# Substitutions in a minibinder against a GIY-YIG nuclease family protein

A phenylalanine on a loop, with a valine beside it, marked the binding site on the target, a GIY-YIG nuclease family protein from the Terrabacteria group. The site also took in largely nonpolar helical surfaces and a tyrosine on a strand. Nothing was tested at the bench: all structures and effects on binding were computed.

Target sequence: MTMKIKIDYFSKDIAEAIGAGIYRISVIKENGNAAPLYIGESVFVLVRCAAHLFELKKDPAYFGFTKESIDNEKITLKFEMLHQIDDRAKRKHREKEIINETLKTQDLICQNGISDRMKDIDDKIESLALFLAGE

Starting binder, 74 residues: MEKIDPEEIPSNLRGLKSLAEILYDEDVEADVAEFALFVLDDIARRRSDLTAEQRRLLAAFRRQLEAYIRARRQ

A model of the two together, with the target as the first chain:
């Protein structure tokens, strides 16, 4: 990994991530404030999130980082398991509920159309930059 | 694919039996699968707090990813 941001990769829930469920990716500032980037589901969360890290390694803008912010050692990118759910229909339903509940109070900085995650690159960069610069 | 005794895998981890099928169905790129393998190896190396069961499960996933990568690169 050439990125200098800290990666918290299921540090307290690795066993749960070895399997199916709902996960959340968040950015945490040095002051402890956190903003959610993305909520997703997978039959194999650990591998799905490795794919997210692969894309981030190719292009920091994947999650709204710049060349500068991806190397900020005071920022943590956190991956965490929210729920273990084996049944596909229940899992997709629960994912929608959690996304909708989150959106009532927060933006999901990187939660764009499922098939075109690079579509809103400028919006992601601006949103993350505002979060990182703010209090 | 390696046969894994279902009774040795917790019920919430039975995705192990379907990992290869999911990888093929999703057409996961070999490069992505290889990066996932790197992540699993990094976890196994760095996490001193993993139980023996967790290490066995990671090793089983690792074997399935390796088999998938070999099949995709042929």
């Amino acid at each position: 990994m050439t990125m200098k941001i800290k990666i918290d990769y299921f540090s307290k829930d690795i066993a749960e991530a070895i399997g199916a469920g709902i996960y959340r990716i968040s950015v945490i500032k040095e002051n402890g404030n956190a903003a959610p980037l993305y909520i997703g589901e997978s039959v194999f969360v650990l591998v799905r999130c490795a794919a997210h890290l692969f894309e981030l390694k190719k292009d920091p803008a994947y999650f709204g980082f710049t060349k500068e912010s991806i190397d900020n050692e005071k920022i943590t990118l956190k991956f965490e398991m929210l729920h273990q759910i084996d049944d596909r229909a229940k899992r997709k339903h629960r994912e929608k509920e959690i996304i909708n509940e989150t959106l009532k109070t927060q933006d999901l900085i990187c939660q764009n159309g499922i098939s075109d995650r690079m579509k809103d690159i400028d919006d992601k960069i601006e949103s993350l930059a505002l979060f990182l610069a703010g209090e | 694919m390696e046969k894994i005794d279902p009774e040795e895998i917790p019920s919430n981890l039975r995705g192990l039996k379907s990992l290869a099928e999911i990888l093929y169905d999703e057409d996961v790129e070999a490069d992505v699968a290889e990066f996932a393998l790197f992540v699993l190896d990094d976890i196994a190396r760095r996490r001193s707090d993993l139980t023996a069961e967790q290490r066995r499960l990671l090793a089983a996933f690792r074997r399935q990813l390796e088999a998938y990568i070999r099949a995709r690169r042929q």

In the starting model, binder L19 and I22 in helix 1 met that loop at target F44 and V43, respectively. Binder helix 2 lay along the target helix bearing A50 and F54 and reached target Y9, while F61 in helix 3 touched target I18 and F44. Each variant was built from the best design so far, called the parent, and compared with it.

## 1. L13->Y, D31->F, I43->L

Binder L13, in a loop, touched target I18, while D31 and I43 in helix 2 touched target F54 and Y9, respectively. The predicted consequence of replacing all three was much weaker binding. The variant could not be placed reliably on the target, so no contacts were available to single out a cause.

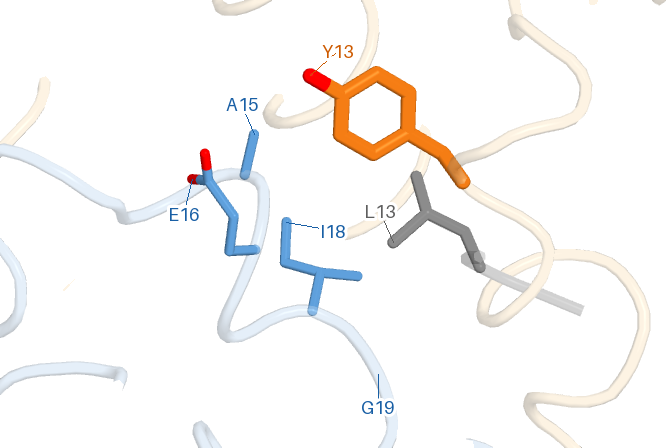
L13->Y near target A15, E16, I18 and G19, with the old side chain gray, the new one orange and target residues blue. Here and below, any dashes link polar atoms that lie close in one sampled model; the description keeps to bonds found in a majority of the models.

## 2. F35->L

Binder F35, in helix 2, lay against target M1, A50, L53, F54 and K57. With F35->L, the modelled association deteriorated sharply, and no dependable arrangement of the complex emerged. Leucine is hydrophobic but smaller and lacks a flat ring, so it probably could not cover this broad patch.

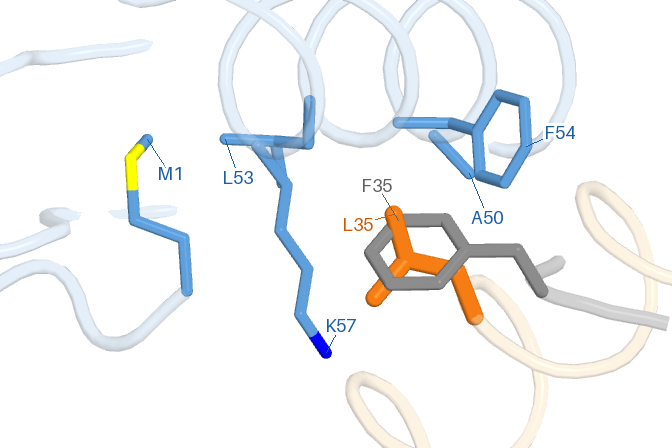
F35->L among target M1, A50, L53, F54 and K57.

## 3. A33->D, F35->E, R47->H

In binder helix 2, A33 had no consistent partner and F35 covered the patch around target F54; loop residue R47 hydrogen-bonded to the backbone of target S11. These substitutions made predicted binding weaker and left the binder's position uncertain. A carboxylate on a mostly nonpolar patch was a plausible cost, though its effect was not isolated.

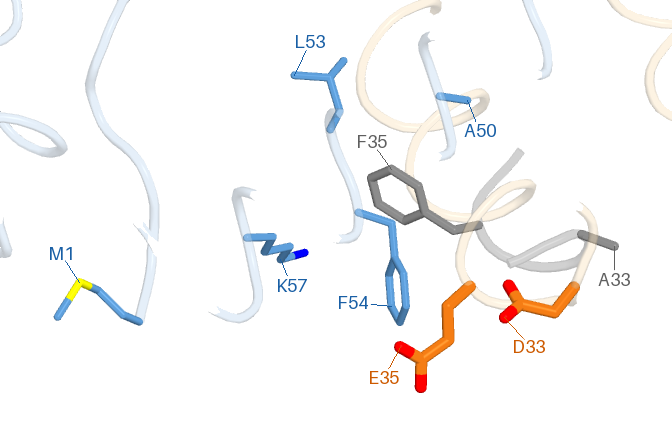
F35->E and A33->D, with target M1, A50, L53, F54 and K57.

## 4. R47->I

Binder R47 rested against target S11 as well as bonding to its backbone. For this single loop substitution, the computed result was a large loss of binding, with no convincing docked structure. An isoleucine side chain is short and cannot donate a hydrogen bond, which suggested that arginine had supplied a polar anchor.

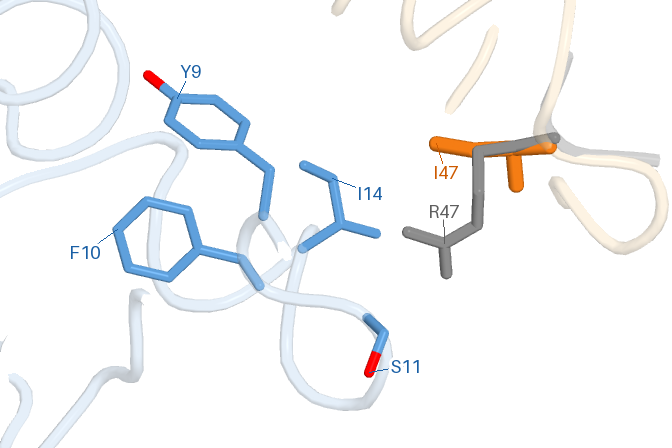
R47->I, overlaid on the parent's pose, near target Y9, F10, S11 and I14.

## 5. V32->I

Binder V32, in helix 2, touched target A51 and F54. With V32->I, the predicted association improved. Isoleucine kept the same partners, and its extra carbon probably filled the space between them more fully while preserving valine's branching near the backbone. This variant replaced the starting design as the parent.

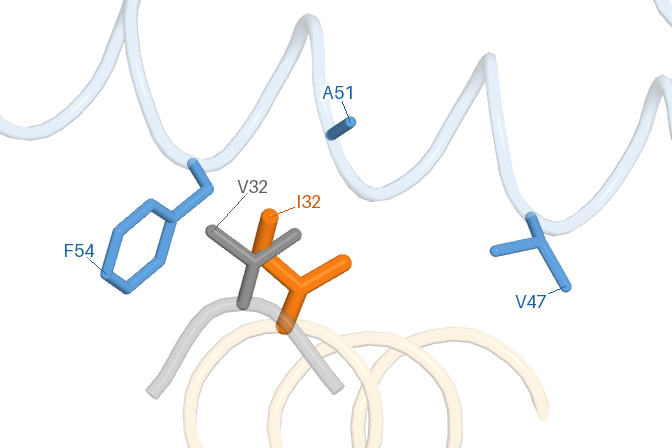
V32->I beside target V47, A51 and F54.

## 6. I22->E, A30->P, L57->I

In the parent, I22 in helix 1 touched target V43 and F44, and L57 in helix 3 touched target A15 and I18. Binder A30, early in helix 2, had no regular contact. The three substitutions made computed binding stronger, and all were carried forward.

Binder E22 retained target F44, I57 retained target A15, and P30 stayed off the interface. Elsewhere, binder E26 gained target F44, L40 gained target L46, and Q54 hydrogen-bonded to the backbone of target K12, while binder D31 and D42 lost their packing with target F54 and Y9. The benefit may have come from this redistribution, or from proline favoring the start of a helix; no one substitution could be credited.

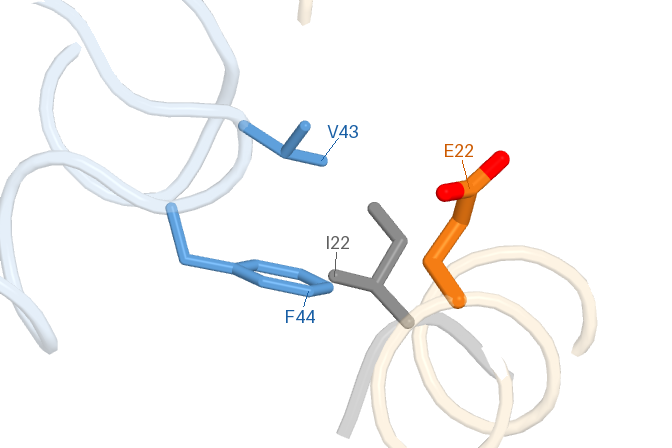
I22->E beside target V43 and F44.

## 7. L13->F, A36->P, V39->A

Binder loop residue L13 grazed target A15 and I18. In helix 2, A36 brushed target A50, and V39 sat against target Y9 and A50. The prediction for this trio was far poorer binding, without a trustworthy placement. Proline within the helix could have distorted it, and alanine at 39 could have left a gap.

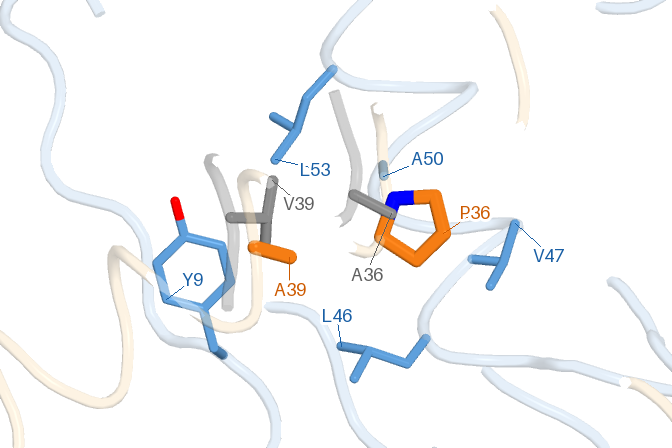
V39->A and A36->P, overlaid on the parent's pose, with target Y9, L46, V47, A50 and L53.

## 8. E26->M

Binder E26, in helix 1, lay against target V43 and F44. With E26->M, the modelled association weakened greatly. Methionine kept both partners and binder I57 gained target I18, but binder F38 left target M1, and D42 and R47 lost hydrogen bonds to target Y9. Those distant losses may have outweighed any benefit from a more hydrophobic side chain.

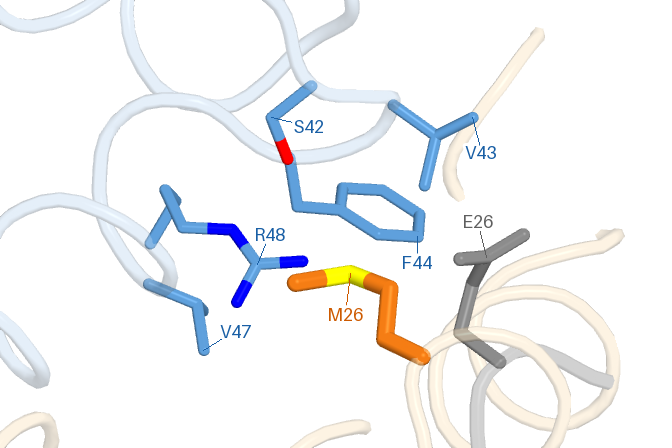
E26->M near target S42, V43, F44, V47 and R48.

## 9. V39->L

Binder V39 contacted target Y9 and A50 from helix 2. V39->L made predicted binding weaker. Leucine reached the same residues, but its binder neighbors lost contacts: F38 with target M1, I43 with target I14, and the D42 hydrogen bond with target Y9. The longer side chain probably propped the helix away from the surface.

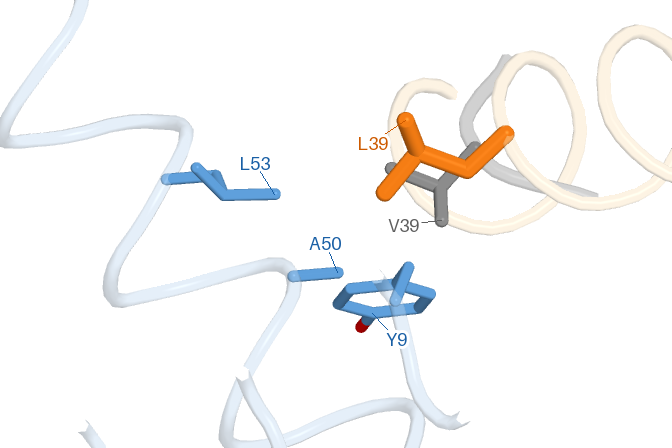
V39->L beside target Y9, A50 and L53.

## 10. I32->R, I57->D, F61->W

Binder I32 in helix 2 touched target A51 and F54. In helix 3, I57 touched target A15, and F61 touched target I18, F44 and V47. The computed consequence of these substitutions was much worse binding.

The binder moved, with R32 keeping target F54 and forming a salt bridge to target E55, D57 only skimming target I18, and W61 meeting target V43 and F44. Binder E22 and E26 paired with target R48, but helix 1 lost packing against target V43 and F44. The new salt bridges apparently did not repay the lost nonpolar fit.

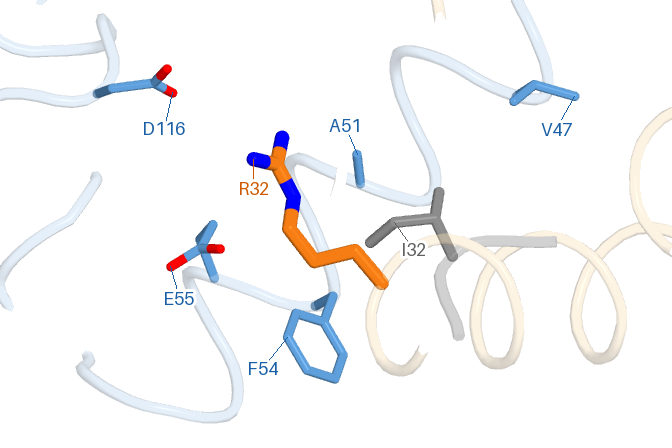
I32->R with target V47, A51, F54, E55 and D116.

## 11. Y24->E

Binder Y24, in helix 1, had no persistent contact with the target. With Y24->E, the predicted association deteriorated. Glutamate found no partner either, yet the binder was displaced, and helix 2 lost contacts with target M1, A50 and Y9. Local contacts did not explain this; tyrosine may have supported the binder's own fold.

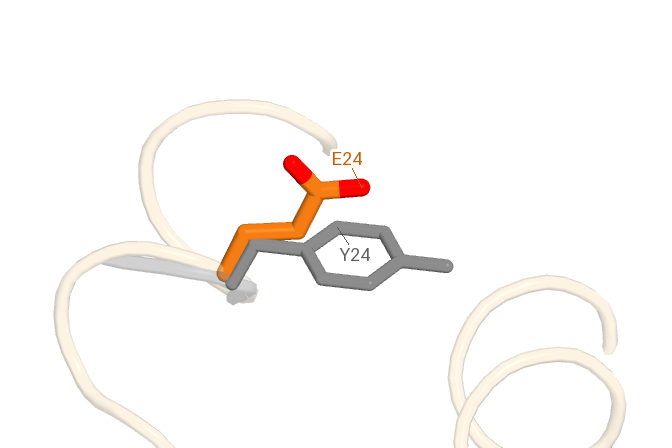
Y24->E, with no target residue near enough to draw.

## 12. L19->G, F35->Y, F61->E

Binder L19 in helix 1 touched target F44, F35 in helix 2 covered the patch around target F54, and F61 in helix 3 touched target I18, F44 and V47. The substitutions made little difference to computed binding, and the parent was retained.

Binder Y35 kept its patch apart from target M1, suggesting that another aromatic ring could serve there. G19 made only glancing contacts, and E61 kept target F44 and V47. As the binder repositioned, helix 1 lost some packing, but K17 reached target V43 and E22 hydrogen-bonded to target S42, near the like charge of target E41. Gains and losses may have cancelled.

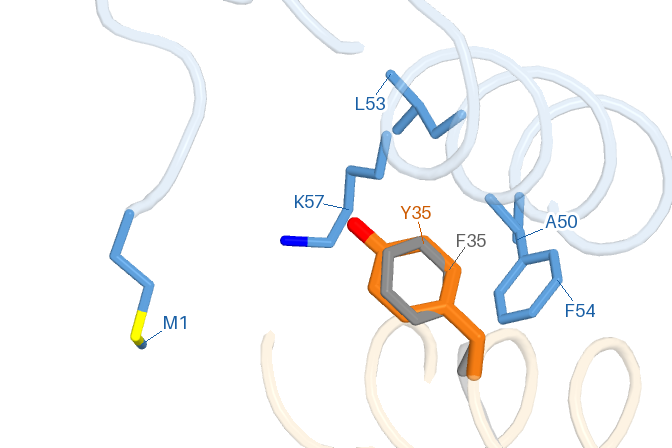
F35->Y among target M1, A50, L53, F54 and K57.

## 13. L13->N

Binder loop residue L13 made only light contact with target A15 and I18. For L13->N, the prediction was that binding roughly held. Asparagine had no lasting partner, while binder F61 picked up target L46, so the leucine's marginal contacts probably contributed little. The parent stayed unchanged.

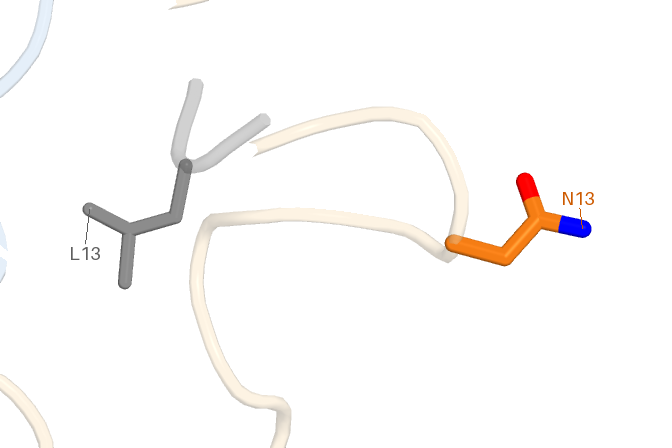
L13->N, with the parent overlaid on the new pose and no target residue near enough to draw.

## 14. R14->N, E26->W, I43->Y

Binder loop residue R14 brushed target D86, E26 in helix 1 met target V43 and F44, and I43 in helix 2 met target Y9 and I14. With these substitutions, the modelled association deteriorated severely, and the geometry of the complex was unresolved. Either bulky aromatic could have crowded the interface.

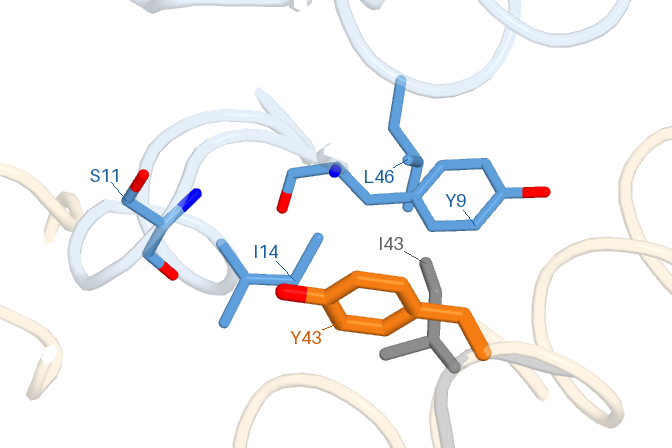
I43->Y, overlaid on the parent's pose, with target Y9, S11, I14 and L46.

## 15. S11->D, N12->E, I32->L

In the binder loop, S11 had no stable partner and N12 grazed target G19, A20 and D86; I32 in helix 2 touched target A51 and F54. The substitutions made predicted binding much weaker.

Binder L32 kept both partners, but neither acidic residue engaged the target. The binder settled differently, gaining contacts with target F54 and I18 while its L23 and E26 came away from the target F44 loop. Repulsion near target D86 or leucine's different branching could have contributed.

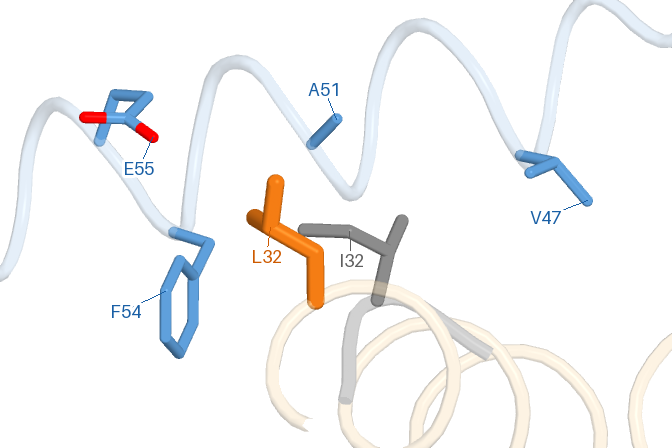
I32->L beside target V47, A51, F54 and E55.

## 16. S11->W, L23->T, I43->V

Binder loop residue S11 lay off the interface, L23 in helix 1 touched target F44, and I43 in helix 2 touched target Y9 and I14. The computed result of changing them was a steep decline in binding.

Neither W11 nor T23 held a target contact, and V43 of the binder kept only target I14. In an altered orientation, binder E22 and E26 also lost target F44, although L19 gained target V47 and I57 gained target I18. Shortening two hydrophobic side chains probably removed useful packing.

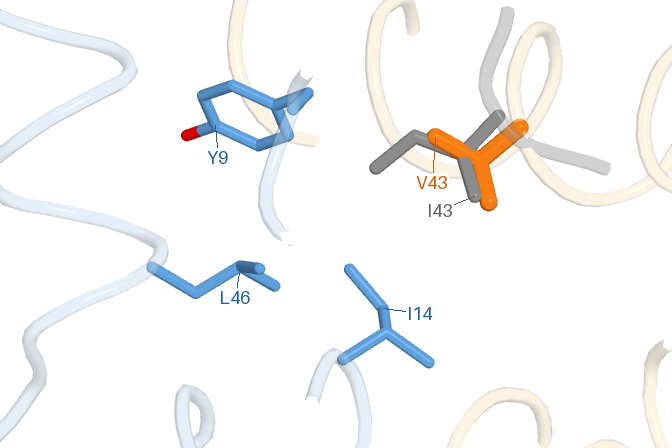
I43->V near target Y9, I14 and L46.

## 17. N12->G, E26->Q, L58->V

Binder loop residue N12 skimmed target G19, A20 and D86, E26 in helix 1 touched target V43 and F44, and L58 in helix 3 touched target I14 and I18. With all three replaced, the predicted association was far poorer.

Binder G12 lost contact, Q26 merely brushed target V43, and V58 reached only target I14. Helix 2 also lost contacts with target M1, A50 and Y9. The cost seemed to reflect loosening across the interface.

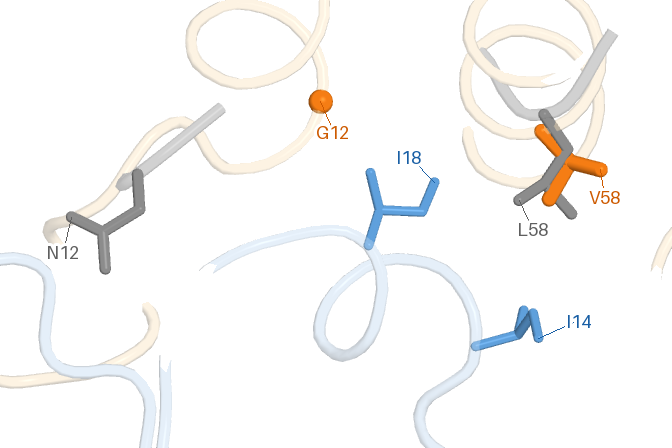
N12->G and L58->V, with the parent overlaid on the new pose and target I14 and I18 drawn.

## 18. L58->F

Binder L58 rested on target I14 and I18 from helix 3. L58->F made modelled binding much weaker. The ring kept both partners, but the binder moved, losing the Q54 hydrogen bond to target K12 and the I57 contact with target A15. Phenylalanine was probably too bulky for the helix to stay seated.

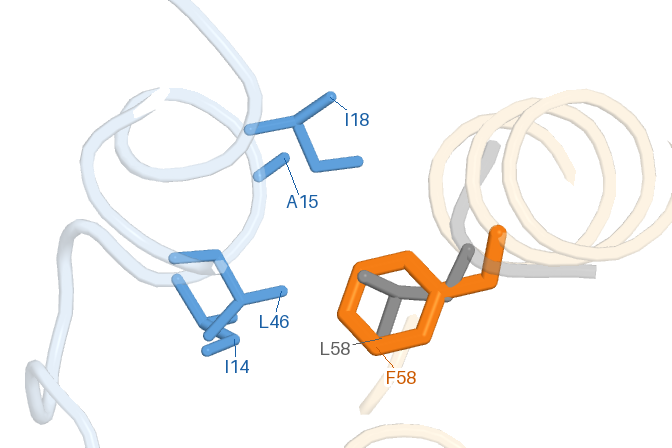
L58->F among target I14, A15, I18 and L46.

## 19. L16->F, D25->K, E29->D

Binder L16 and E29, in loops, and D25, in helix 1, all lacked consistent target contacts. The predicted consequence of replacing them was improved binding, and all three substitutions were kept.

Binder F16 now lay against target V43 and F44, while K25 and D29 remained unengaged and L40 lost target L46. Added aromatic packing was the likeliest explanation, though effects of the other substitutions on charge or fold could not be excluded.

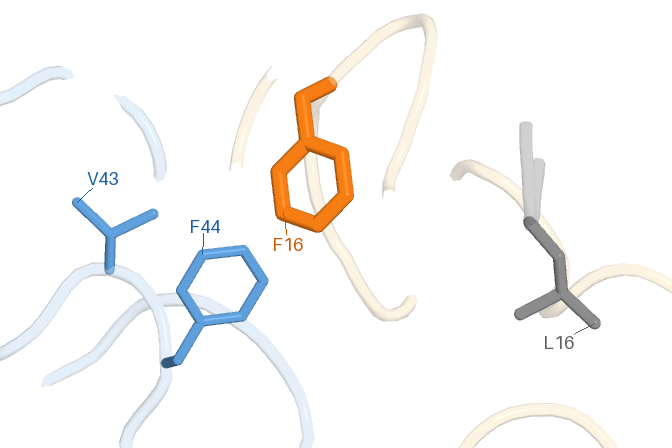
L16->F, with the parent overlaid on the new pose, beside target V43 and F44.

## The resulting design and what the target favored

Variant 19 was the best overall, with a confidently modelled interface and far better predicted binding than the start. It carried L16->F, I22->E, D25->K, E29->D, A30->P, V32->I and L57->I.

Final binder: MEKIDPEEIPSNLRGFKSLAEELYKEDVDPDIAEFALFVLDDIARRRSDLTAEQRRILAAFRRQLEAYIRARRQ

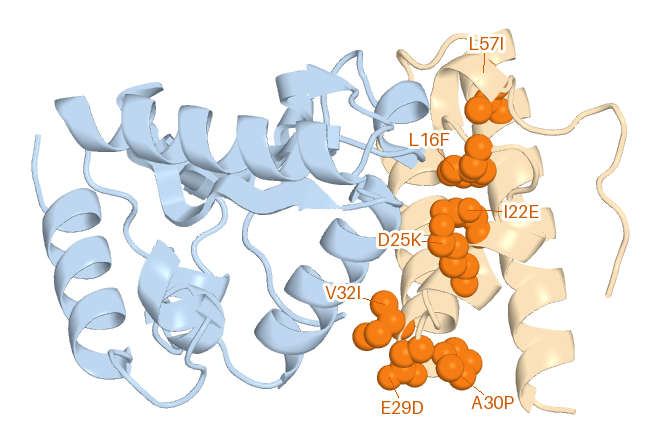
The final complex, with the target pale blue, the binder pale orange and side chains that differ from the start as orange spheres.

The predictions favored a closely fitted hydrophobic face on binder helix 2: isoleucine at 32 against target A51 and F54, an aromatic ring at 35, compact valine at 39, and isoleucine at 43 against target Y9 and I14. Helix 3 fitted target I14, A15 and I18 with isoleucine at 57 and leucine at 58. Hydrogen bonds edged this surface, from binder D42 to target Y9, from R47 to the backbone of target Y9 and S11, and from Q54 to that of target K12.

The models also favored surrounding target F44, here with binder F16, L19, E22, L23, E26 and F61, although L19 and F61 were replaceable in one combination. Glutamate was preferred to methionine at 26, and in the final model it formed a salt bridge with target R88.

The predictions argued against removing the ring at binder position 35, replacing R47 with a nonpolar residue, enlarging 39 or 58, or putting an acid at 24. Variants that shortened several hydrophobic contacts or traded packing for salt bridges also tended to fare poorly.